# Reading a nanobody interface on a DUF4160 domain protein

Target, a DUF4160 domain-containing protein from Phycisphaerae: MPVVFRVGSLVFYFYSNEGNEPPHIHVRKGKGENESVGKWWLADGSSVFAEGFTNAELRTIRSTVLTRRQELIDAWNTHFSN

Binder, the starting nanobody: QVQLVESGGGVVQPGRSLRLSCAASGSTPYEDEMGWYRQAPGKQRELVASIYSRRRYINYADSVKGRFTISRDNSKNTMYLQMNSLKPEDTAVYYCYAVYDLNDDPLDVDVETYWGQGTQVTVSS

Backbone model:
């Protein structure tokens, strides 16, 4: 169940099992009715969806994904090695 | 321990409808996502539809858009796939899946993916 890392209250993580999708990262803040959650493609840092984040948080997420892109891709490949 | 049980598969003629159900049993942790994959003989498993974060985002494969509808009944912990205007190319084993977070700590994540055993849908004239 890998939390890959945290940036403040933002939790960056992979699912434990994936179907047939390209490399991506989930980001969540909080849990329950007031949670913020989203999914980003690692290839270009574009979001699949993002709900509940502030603009500052979205900027932080995108910057983090792009800055650490290769690290995240390497972690994805290690986690989901086929 | 969570178990997912699909039902509603069968043999139907082209143009007819079926409704698949996926009931989650056991302790129902916090849900991140639920959805459906399908696999036809000799092909890779493909995503059909998914629903994120209590229906905030719903995604469909292009091949089923406008014909299939995913929905969730929160009171019954059950997901549905309404399949209208069925075509022979929709013939496959349909698998439901769910991603649950097993950890209550808002600063932690312990997600697990659960798969059903599958239900056969056959569309033939």
């Amino acid at each position: 169940m890998p939390v890959v890392f945290r940036v403040g209250s933002l939790v960056f993580y992979f699912y434990s099992n994936e179907g047939n999708e390209p490399p991506h990262i989930h980001v969540r803040k909080g849990k329950g009715e007031n949670e913020s959650v989203g999914k980003w493609w690692l290839a270009d840092g574009s979001s699949v969806f993002a709900e509940g984040f502030t603009n500052a948080e979205l900027r932080t997420i995108r910057s983090t994904v792009l800055t650490r892109r290769q690290e995240l891709i390497d972690a994805w490949n290690t986690h989901f090695s086929n | 321990q969570v178990q997912l049980v699909e039902s509603g598969g069968g043999v139907v003629q082209p143009g007819r409808s079926l409704r698949l159900s996926c009931a989650a049993s056991g302790s129902t942790p916090y849900e991140d996502e639920m959805g459906w994959y399908r696999q036809a003989p000799g092909k890779q498993r493909e995503l059909v539809a998914s629903i994120y974060s209590r229906r905030r985002y719903i995604n469909y494969a292009d091949s089923v858009k406008g014909r299939f509808t995913i929905s969730r009944d929160n009171s019954k912990n059950t997901m549905y796939l309404q399949m209208n205007s069925l075509k022979p190319e929709d013939t496959a084993v349909y698998y439901c899946y769910a991603v649950y977070d097993l950890n209550d700590d808002p600063l932690d994540v312990d997600v697990e993916t659960y798969w059903g055993q599958g239900t056969q849908v056959t569309v033939s004239s």

Residues are numbered sequentially along each chain shown. The site on the target mixes three kinds of chemistry. Tyr13, Tyr15 and Phe49 offer aromatic surface, Arg6, Arg28, Lys31 and Lys39 carry positive charge, and Glu18, Glu33, Glu35 and Glu51 carry negative charge. The nanobody meets it with its three CDR loops and a few framework residues.

Structures and binding effects alike are computed estimates, and no experiment has tested them. Each candidate below modifies the template, meaning the best design so far. Try to guess each answer before reading it.

## CDR3 and the outer loops

Candidate 1. What happens on replacing leucine 102 to tyrosine in CDR3? In the template, Leu102 has no lasting contact with the target.

Prediction: the predicted effect is positive, and the candidate becomes the template. Tyr102 does not touch the target either. The only new contact is binder Gln44 resting against target Asn20, so the contacts do not really explain the gain.

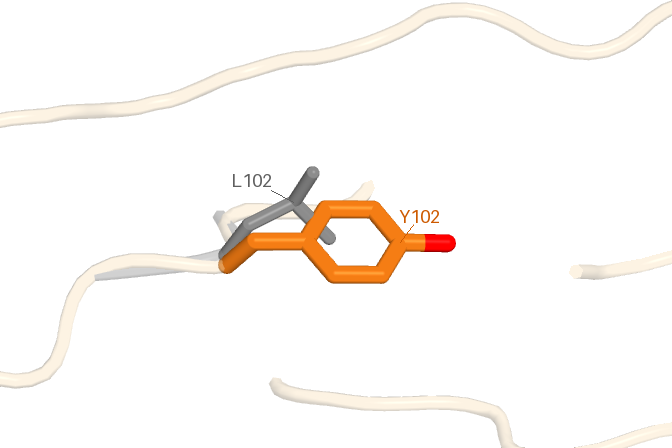
Leucine 102 to tyrosine, with the old side chain gray and the new one orange; no target residue (blue) is close enough to be drawn. Throughout, dashed lines are the polar contacts of just the one model drawn; the description keeps to bonds found in a majority of the models.

Candidate 2. How does the interface respond to tyrosine 30 to proline in CDR1 with tyrosine 57 to aspartate in CDR2? Tyr30 hydrogen-bonds and packs against target Glu35, while Tyr57 lies on Val48 and Phe49.

Prediction: the predicted effect is negative, and the template stays. Pro30 loses touch with the target. Asp57 keeps Phe49 but sits close to Glu51, and repulsion between these two negative charges is a likely part of the cost. The pair was tried together, so the blame cannot be divided.

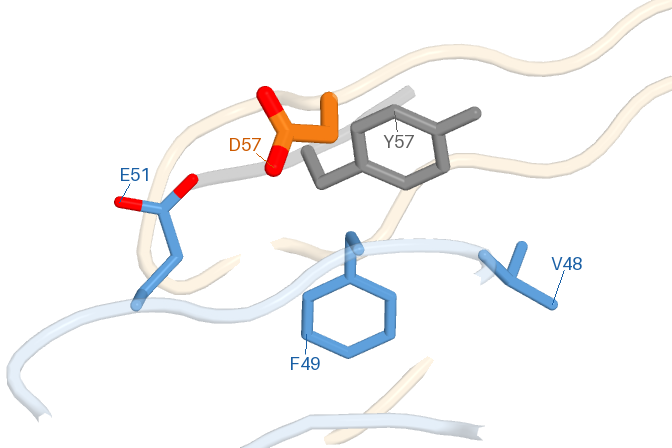
Tyrosine 57 to aspartate, near target residues Val48, Phe49 and Glu51.

Candidate 3. What do proline 29 to phenylalanine, isoleucine 58 to lysine and valine 111 to leucine do together? Pro29 and Ile58 make no lasting contact; Val111, in CDR3, lies on target Tyr13 and Tyr15.

Prediction: the predicted effect is negative, and the template is unchanged. Leu111 keeps both tyrosines, and its backbone gains a hydrogen bond to Ser16. Elsewhere, binder Tyr30 no longer packs on Glu35, and hydrogen bonds from Asp32 to Tyr13 and from Tyr52 to Lys39 disappear. These losses may outweigh the gains, but no single replacement can be blamed.

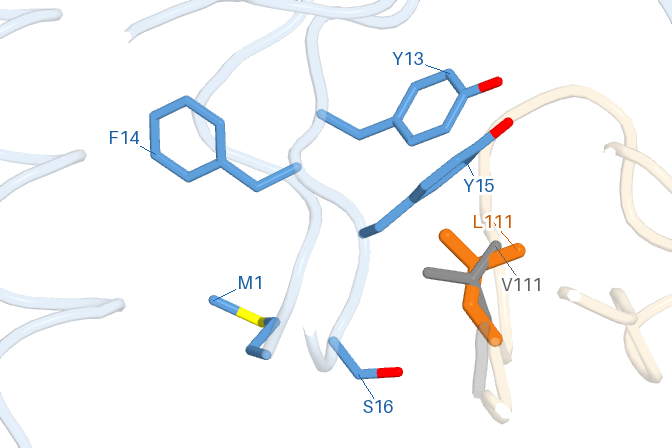
Valine 111 to leucine, near target residues Met1, Tyr13, Phe14, Tyr15 and Ser16.

## Around target Tyr15

Candidate 4. What follows from glutamate 33 to alanine, aspartate 108 to glutamate and valine 111 to leucine? Glu33 hydrogen-bonds and packs on target Tyr15. Asp108 forms a salt bridge with Arg6, and its backbone bonds to Arg28 and Lys31. Val111 covers Tyr13 and Tyr15.

Prediction: the predicted effect is positive, and all three replacements are carried forward. Ala33 still rests on Tyr15, Glu108 keeps the salt bridge, and Leu111 adds contact with Met1. The larger hydrophobic side chain at 111 may help, although the same replacement also sat in the unsuccessful trio above, so its own effect remains open.

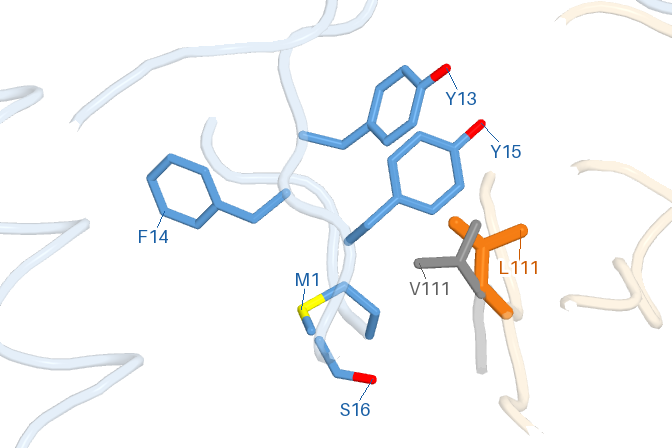
Valine 111 to leucine, near target residues Met1, Tyr13, Phe14, Tyr15 and Ser16.

Candidate 5. How does the template take aspartate 32 to serine in CDR1 and serine 53 to glycine in CDR2? Asp32 has a salt bridge with target Arg28 and hydrogen-bonds and packs on Tyr15. Ser53 hydrogen-bonds to Glu35 and packs on Val37.

Prediction: the predicted effect is positive, and both replacements join the template. Ser32 gives up the salt bridge but holds Tyr15 through side chain and backbone. Gly53 has only a marginal contact with Glu35, while the backbone of neighboring Arg54 now bonds to that residue. On contacts alone, a gain is not obvious.

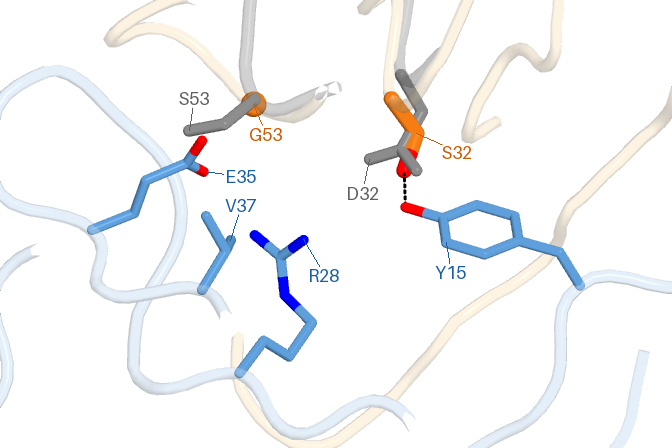
Aspartate 32 to serine and serine 53 to glycine, near target residues Tyr15, Arg28, Glu35 and Val37.

Candidate 6. Can the loops accept alanine 33 to proline, valine 99 to proline and asparagine 103 to glutamine? Ala33 and Val99 both rest on target Tyr15, and the backbone of Asn103 bonds to Lys31.

Prediction: the predicted effect is strongly negative, and the template stays. The model gives no reliable placement of this candidate, so its new contacts cannot be read. Proline restricts the backbone, and two of them may disturb the loops, but the glutamine is not ruled out as a cause.

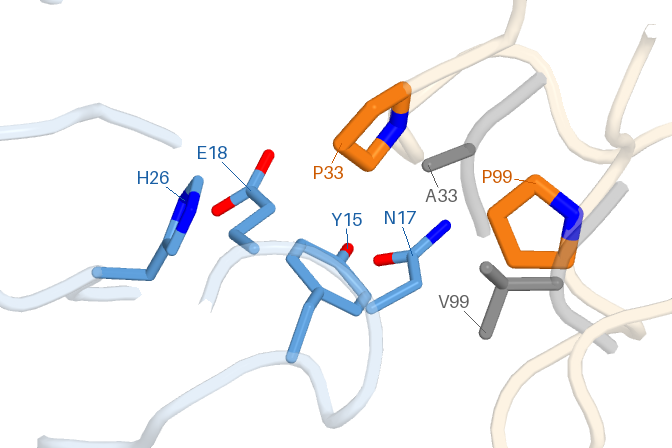
Alanine 33 to proline and valine 99 to proline, near target residues Tyr15, Asn17, Glu18 and His26.

## Target Lys31 and Asn17

Candidate 7. What does asparagine 103 to serine change? Asn103 meets target Lys31 through a backbone hydrogen bond.

Prediction: the predicted effect is about neutral, and the template is kept. Ser103 makes the same backbone bond. As the contact does not depend on the side chain, a small polar swap probably matters little.

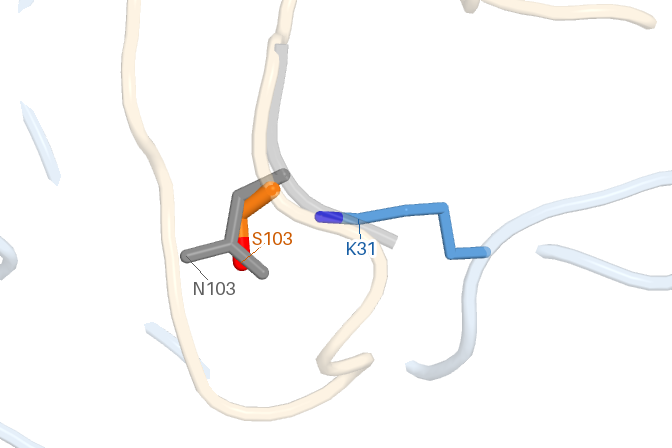
Asparagine 103 to serine, near target residue Lys31.

Candidate 8. What does tyrosine 97 to glutamine do, tested alone? Tyr97, in CDR3, lies against target Asn17.

Prediction: the predicted effect is strongly negative, and the template stays. Gln97 still touches Asn17 and even adds a hydrogen bond, while binder Tyr37 loses its bond to the Asn17 backbone. The likely cost is the loss of a large aromatic side chain, which one extra polar contact does not repay.

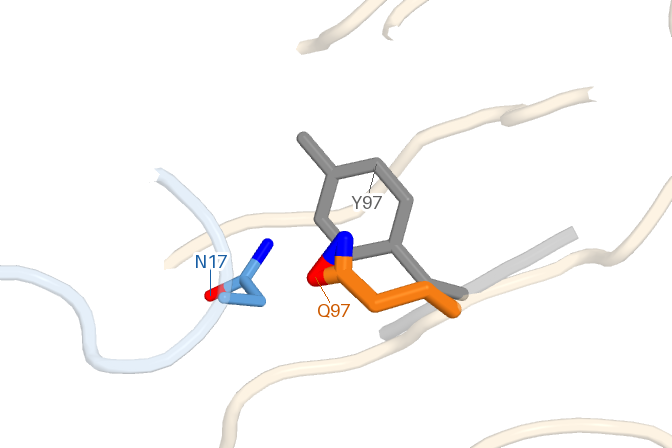
Tyrosine 97 to glutamine, near target residue Asn17.

## From target Glu18 to Glu51

Candidate 9. What is the combined result of tyrosine 30 to lysine, tyrosine 52 to histidine and leucine 107 to tryptophan? Tyr30 hydrogen-bonds to target Glu35. Tyr52 packs on Tyr15, His26 and Phe49 and hydrogen-bonds to Glu18. Leu107 rests on Ser9, and its backbone bonds to Arg6.

Prediction: the predicted effect is strongly negative, and the template is retained. Lys30 only grazes Gly32 and loses Glu35. His52 keeps every listed contact, and Trp107 adds Gly8. The contacts do not account for so large a drop.

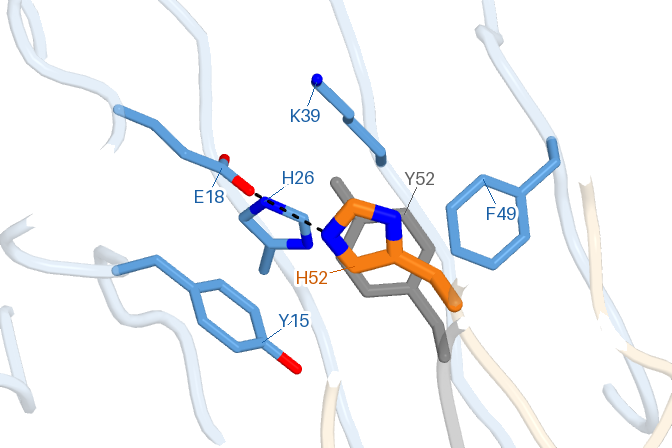
Tyrosine 52 to histidine, near target residues Tyr15, Glu18, His26, Lys39 and Phe49.

Candidate 10. How do arginine 55 to lysine, valine 99 to methionine and aspartate 101 to glutamate fare together? Arg55 has slight contacts with target Glu33, Asn34, Glu35 and Glu51. Val99 rests on Tyr15, and Asp101 has a salt bridge with Lys31.

Prediction: the predicted effect is strongly negative, and the template does not change. Lys55 loses its contacts, Met99 adds Asn17, and Glu101 pairs with both Arg28 and Lys31. Elsewhere, Leu111 no longer packs on Tyr13. An added salt bridge clearly does not guarantee a better prediction, but the contacts leave the cause open.

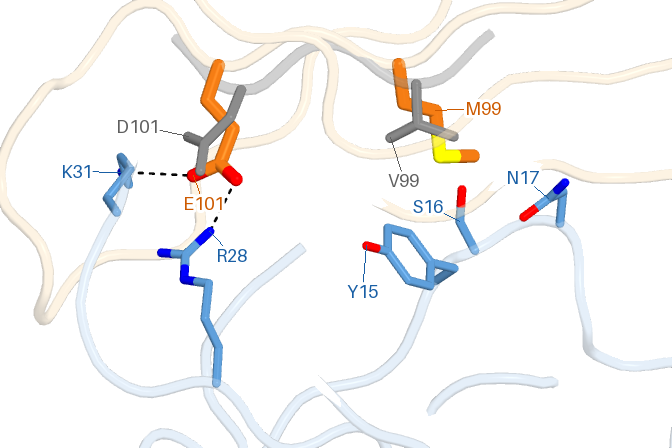
Valine 99 to methionine and aspartate 101 to glutamate, near target residues Tyr15, Ser16, Asn17, Arg28 and Lys31.

## Target Tyr13 and Tyr15

Candidate 11. What does valine 99 to threonine do by itself? Val99 packs on target Tyr15.

Prediction: the predicted effect is about neutral, and the template stays. Thr99 packs on Tyr15 as well. The two side chains are similar in size, which probably explains the small difference.

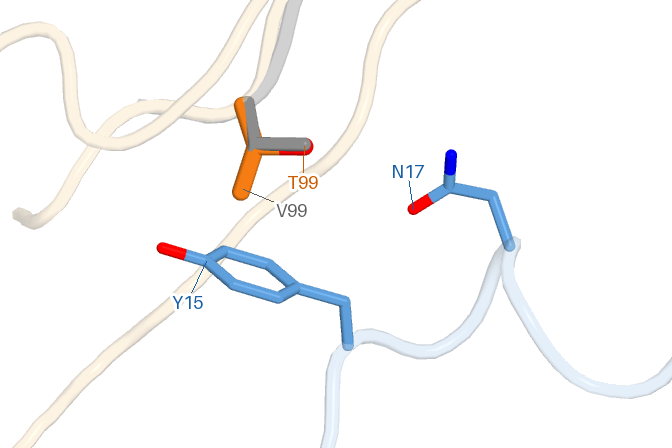
Valine 99 to threonine, near target residues Tyr15 and Asn17.

Candidate 12. What comes of proline 106 to tyrosine with leucine 111 to phenylalanine? Pro106 lies on target Gly30, and Leu111 on Tyr13 and Tyr15.

Prediction: the predicted effect is negative, and the template is kept. Tyr106 adds Lys31 and a backbone bond to Arg28, and Phe111 adds Pro2. Meanwhile, the backbones of Asp105 and Glu108 lose their bonds to Lys31. The bulkier side chains may shift the loop, though the pair does not show which one matters.

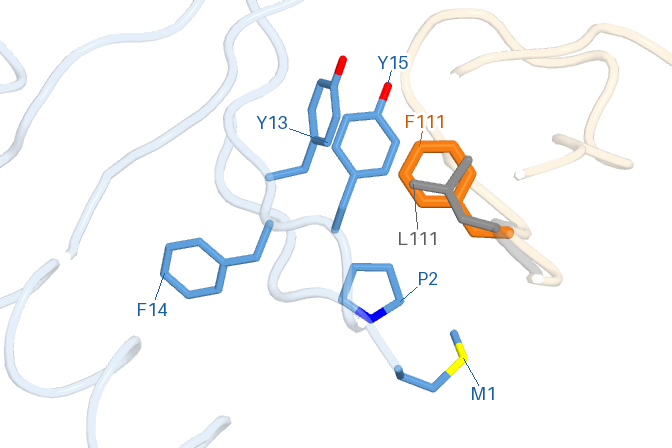
Leucine 111 to phenylalanine, near target residues Met1, Pro2, Tyr13, Phe14 and Tyr15.

## CDR2 and its neighbors

Candidate 13. How does the template respond to tyrosine 52 to arginine, arginine 54 to isoleucine and leucine 107 to phenylalanine? Tyr52 covers target Tyr15, His26 and Phe49 and hydrogen-bonds to Glu18. Arg54 packs on Gly32 and Glu35, with a backbone bond to Glu35. Leu107 rests on Ser9 and bonds to Arg6 through its backbone.

Prediction: the predicted effect is strongly negative, and the template stays. Arg52 gains a salt bridge with Glu18 but loses Tyr15 and comes near Lys39, where like charges probably repel. Ile54 and Phe107 largely keep the old contacts, yet their share of the loss is unknown.

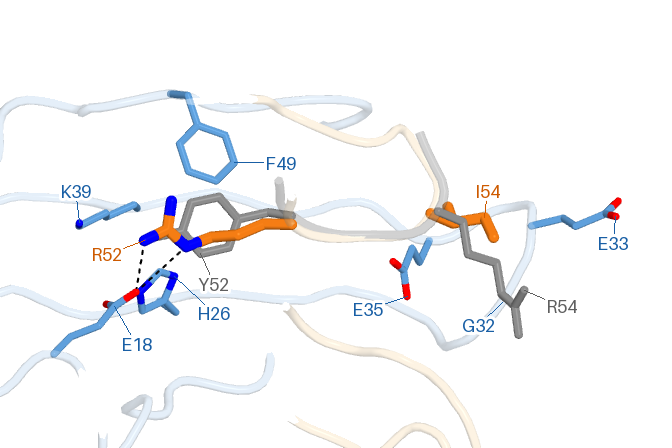
Tyrosine 52 to arginine and arginine 54 to isoleucine, near target residues Glu18, His26, Gly32, Glu33, Glu35, Lys39 and Phe49.

Candidate 14. What do tyrosine 30 to serine, valine 99 to tryptophan and asparagine 103 to glutamine do? Tyr30 hydrogen-bonds to target Glu35, Val99 packs on Tyr15, and the Asn103 backbone bonds to Lys31.

Prediction: the predicted effect is strongly negative, and the template is unchanged. Ser30 no longer reaches the target. Trp99 spreads over Tyr15, Ser16 and Asn17, and Gln103 keeps its backbone bond. The lost Glu35 contact may contribute, but the trio hides each share.

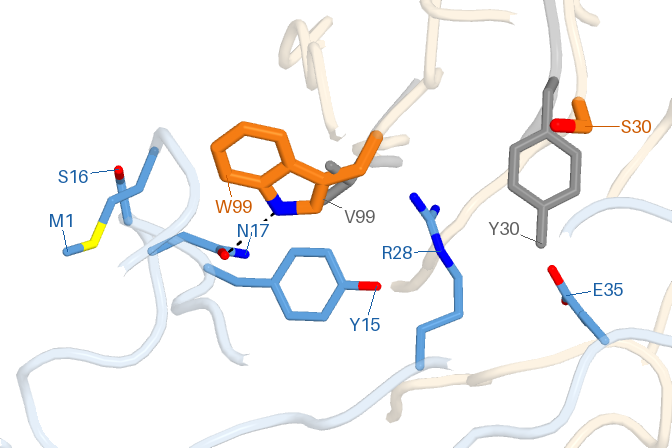
Valine 99 to tryptophan and tyrosine 30 to serine, near target residues Met1, Tyr15, Ser16, Asn17, Arg28 and Glu35.

Candidate 15. What is the effect of tyrosine 52 to leucine, arginine 54 to histidine and tyrosine 97 to leucine? Tyr52 touches target Tyr15, Glu18, His26 and Phe49; Arg54 meets Gly32 and Glu35; Tyr97 lies on Asn17.

Prediction: the predicted effect is strongly negative, and the template stays. No trustworthy placement emerges, so new contacts cannot be described. Removing two aromatic side chains is a plausible cause, with the histidine's part unresolved.

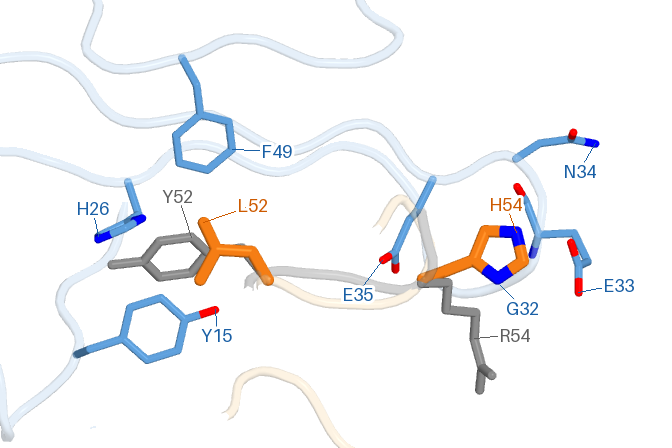
Tyrosine 52 to leucine and arginine 54 to histidine, laid onto the earlier design's pose, near target residues Tyr15, His26, Gly32, Glu33, Asn34, Glu35 and Phe49.

Candidate 16. What do proline 29 to glycine, arginine 54 to serine and isoleucine 58 to arginine bring? Pro29 and Ile58 have no lasting target contact. Arg54 packs on target Gly32 and Glu35, and its backbone bonds to Glu35.

Prediction: the predicted effect is positive, and all three replacements enter the template. The Ser54 side chain hydrogen-bonds to the backbones of Gly32 and Glu33, and the backbone bond to Glu35 remains. Tyr30 also gains packing on Lys31 and Gly32. A small polar residue seems to suit position 54, but Gly29 and Arg58, which touch nothing, may also contribute.

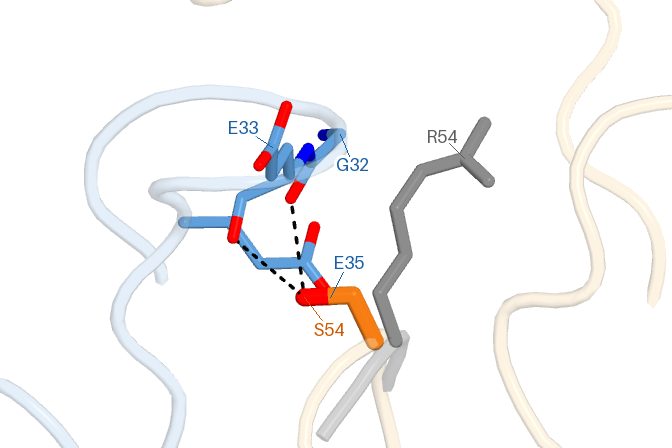
Arginine 54 to serine, near target residues Gly32, Glu33 and Glu35.

## The whole interface

The last template is the best design overall, and against the starting nanobody its predicted effect is strongly positive. It carries Gly29, Ser32, Ala33, Gly53, Ser54, Arg58, Tyr102, Glu108 and Leu111.

Final design: QVQLVESGGGVVQPGRSLRLSCAASGSTGYESAMGWYRQAPGKQRELVASIYGSRRYRNYADSVKGRFTISRDNSKNTMYLQMNSLKPEDTAVYYCYAVYDYNDDPLEVDLETYWGQGTQVTVSS

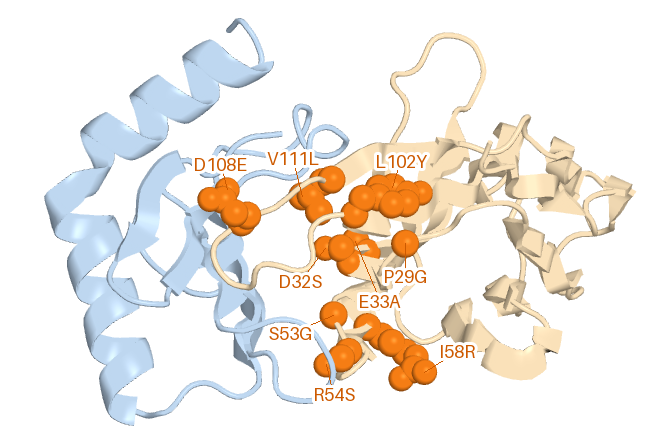
The whole final complex, with the target pale blue, the binder pale orange, and the side chains that differ from the start shown as orange spheres.

## What this target wants from a binder

The predictions favor aromatic side chains at several binder positions. Tyr97, against target Asn17, has the clearest support, since glutamine alone is strongly negative there. Tyr52, over Tyr15, His26 and Phe49, and Tyr30, beside Glu35, also look worth keeping, but their replacements were only tested in combinations.

Near target Tyr15, they favor modest side chains: Ala33, Ser32, and valine or threonine at 99. Leu111 suits Tyr13 and Tyr15 in the final design, although leucine there appears in both a favorable and an unfavorable trio.

Charge should complement the target. Asp101 faces Arg28 and Lys31, and Glu108 faces Arg6. An acid at 57, near Glu51, or a base at 52, near Lys39, looks risky. Opposite charge is not always needed, however: Ser54 serves well beside Glu33 and Glu35 in the final design.

Position 103 tolerates asparagine or serine, because its contact with Lys31 runs through the backbone. Proline at 30, 33 or 99, and larger aromatics at 106, 107 or 111, appear only in unfavorable combinations, so they are best avoided, though not proven harmful one by one. Finally, the gain at Tyr102 shows that a predicted benefit can come without any direct contact, so a list of contacts is a guide and not a full account.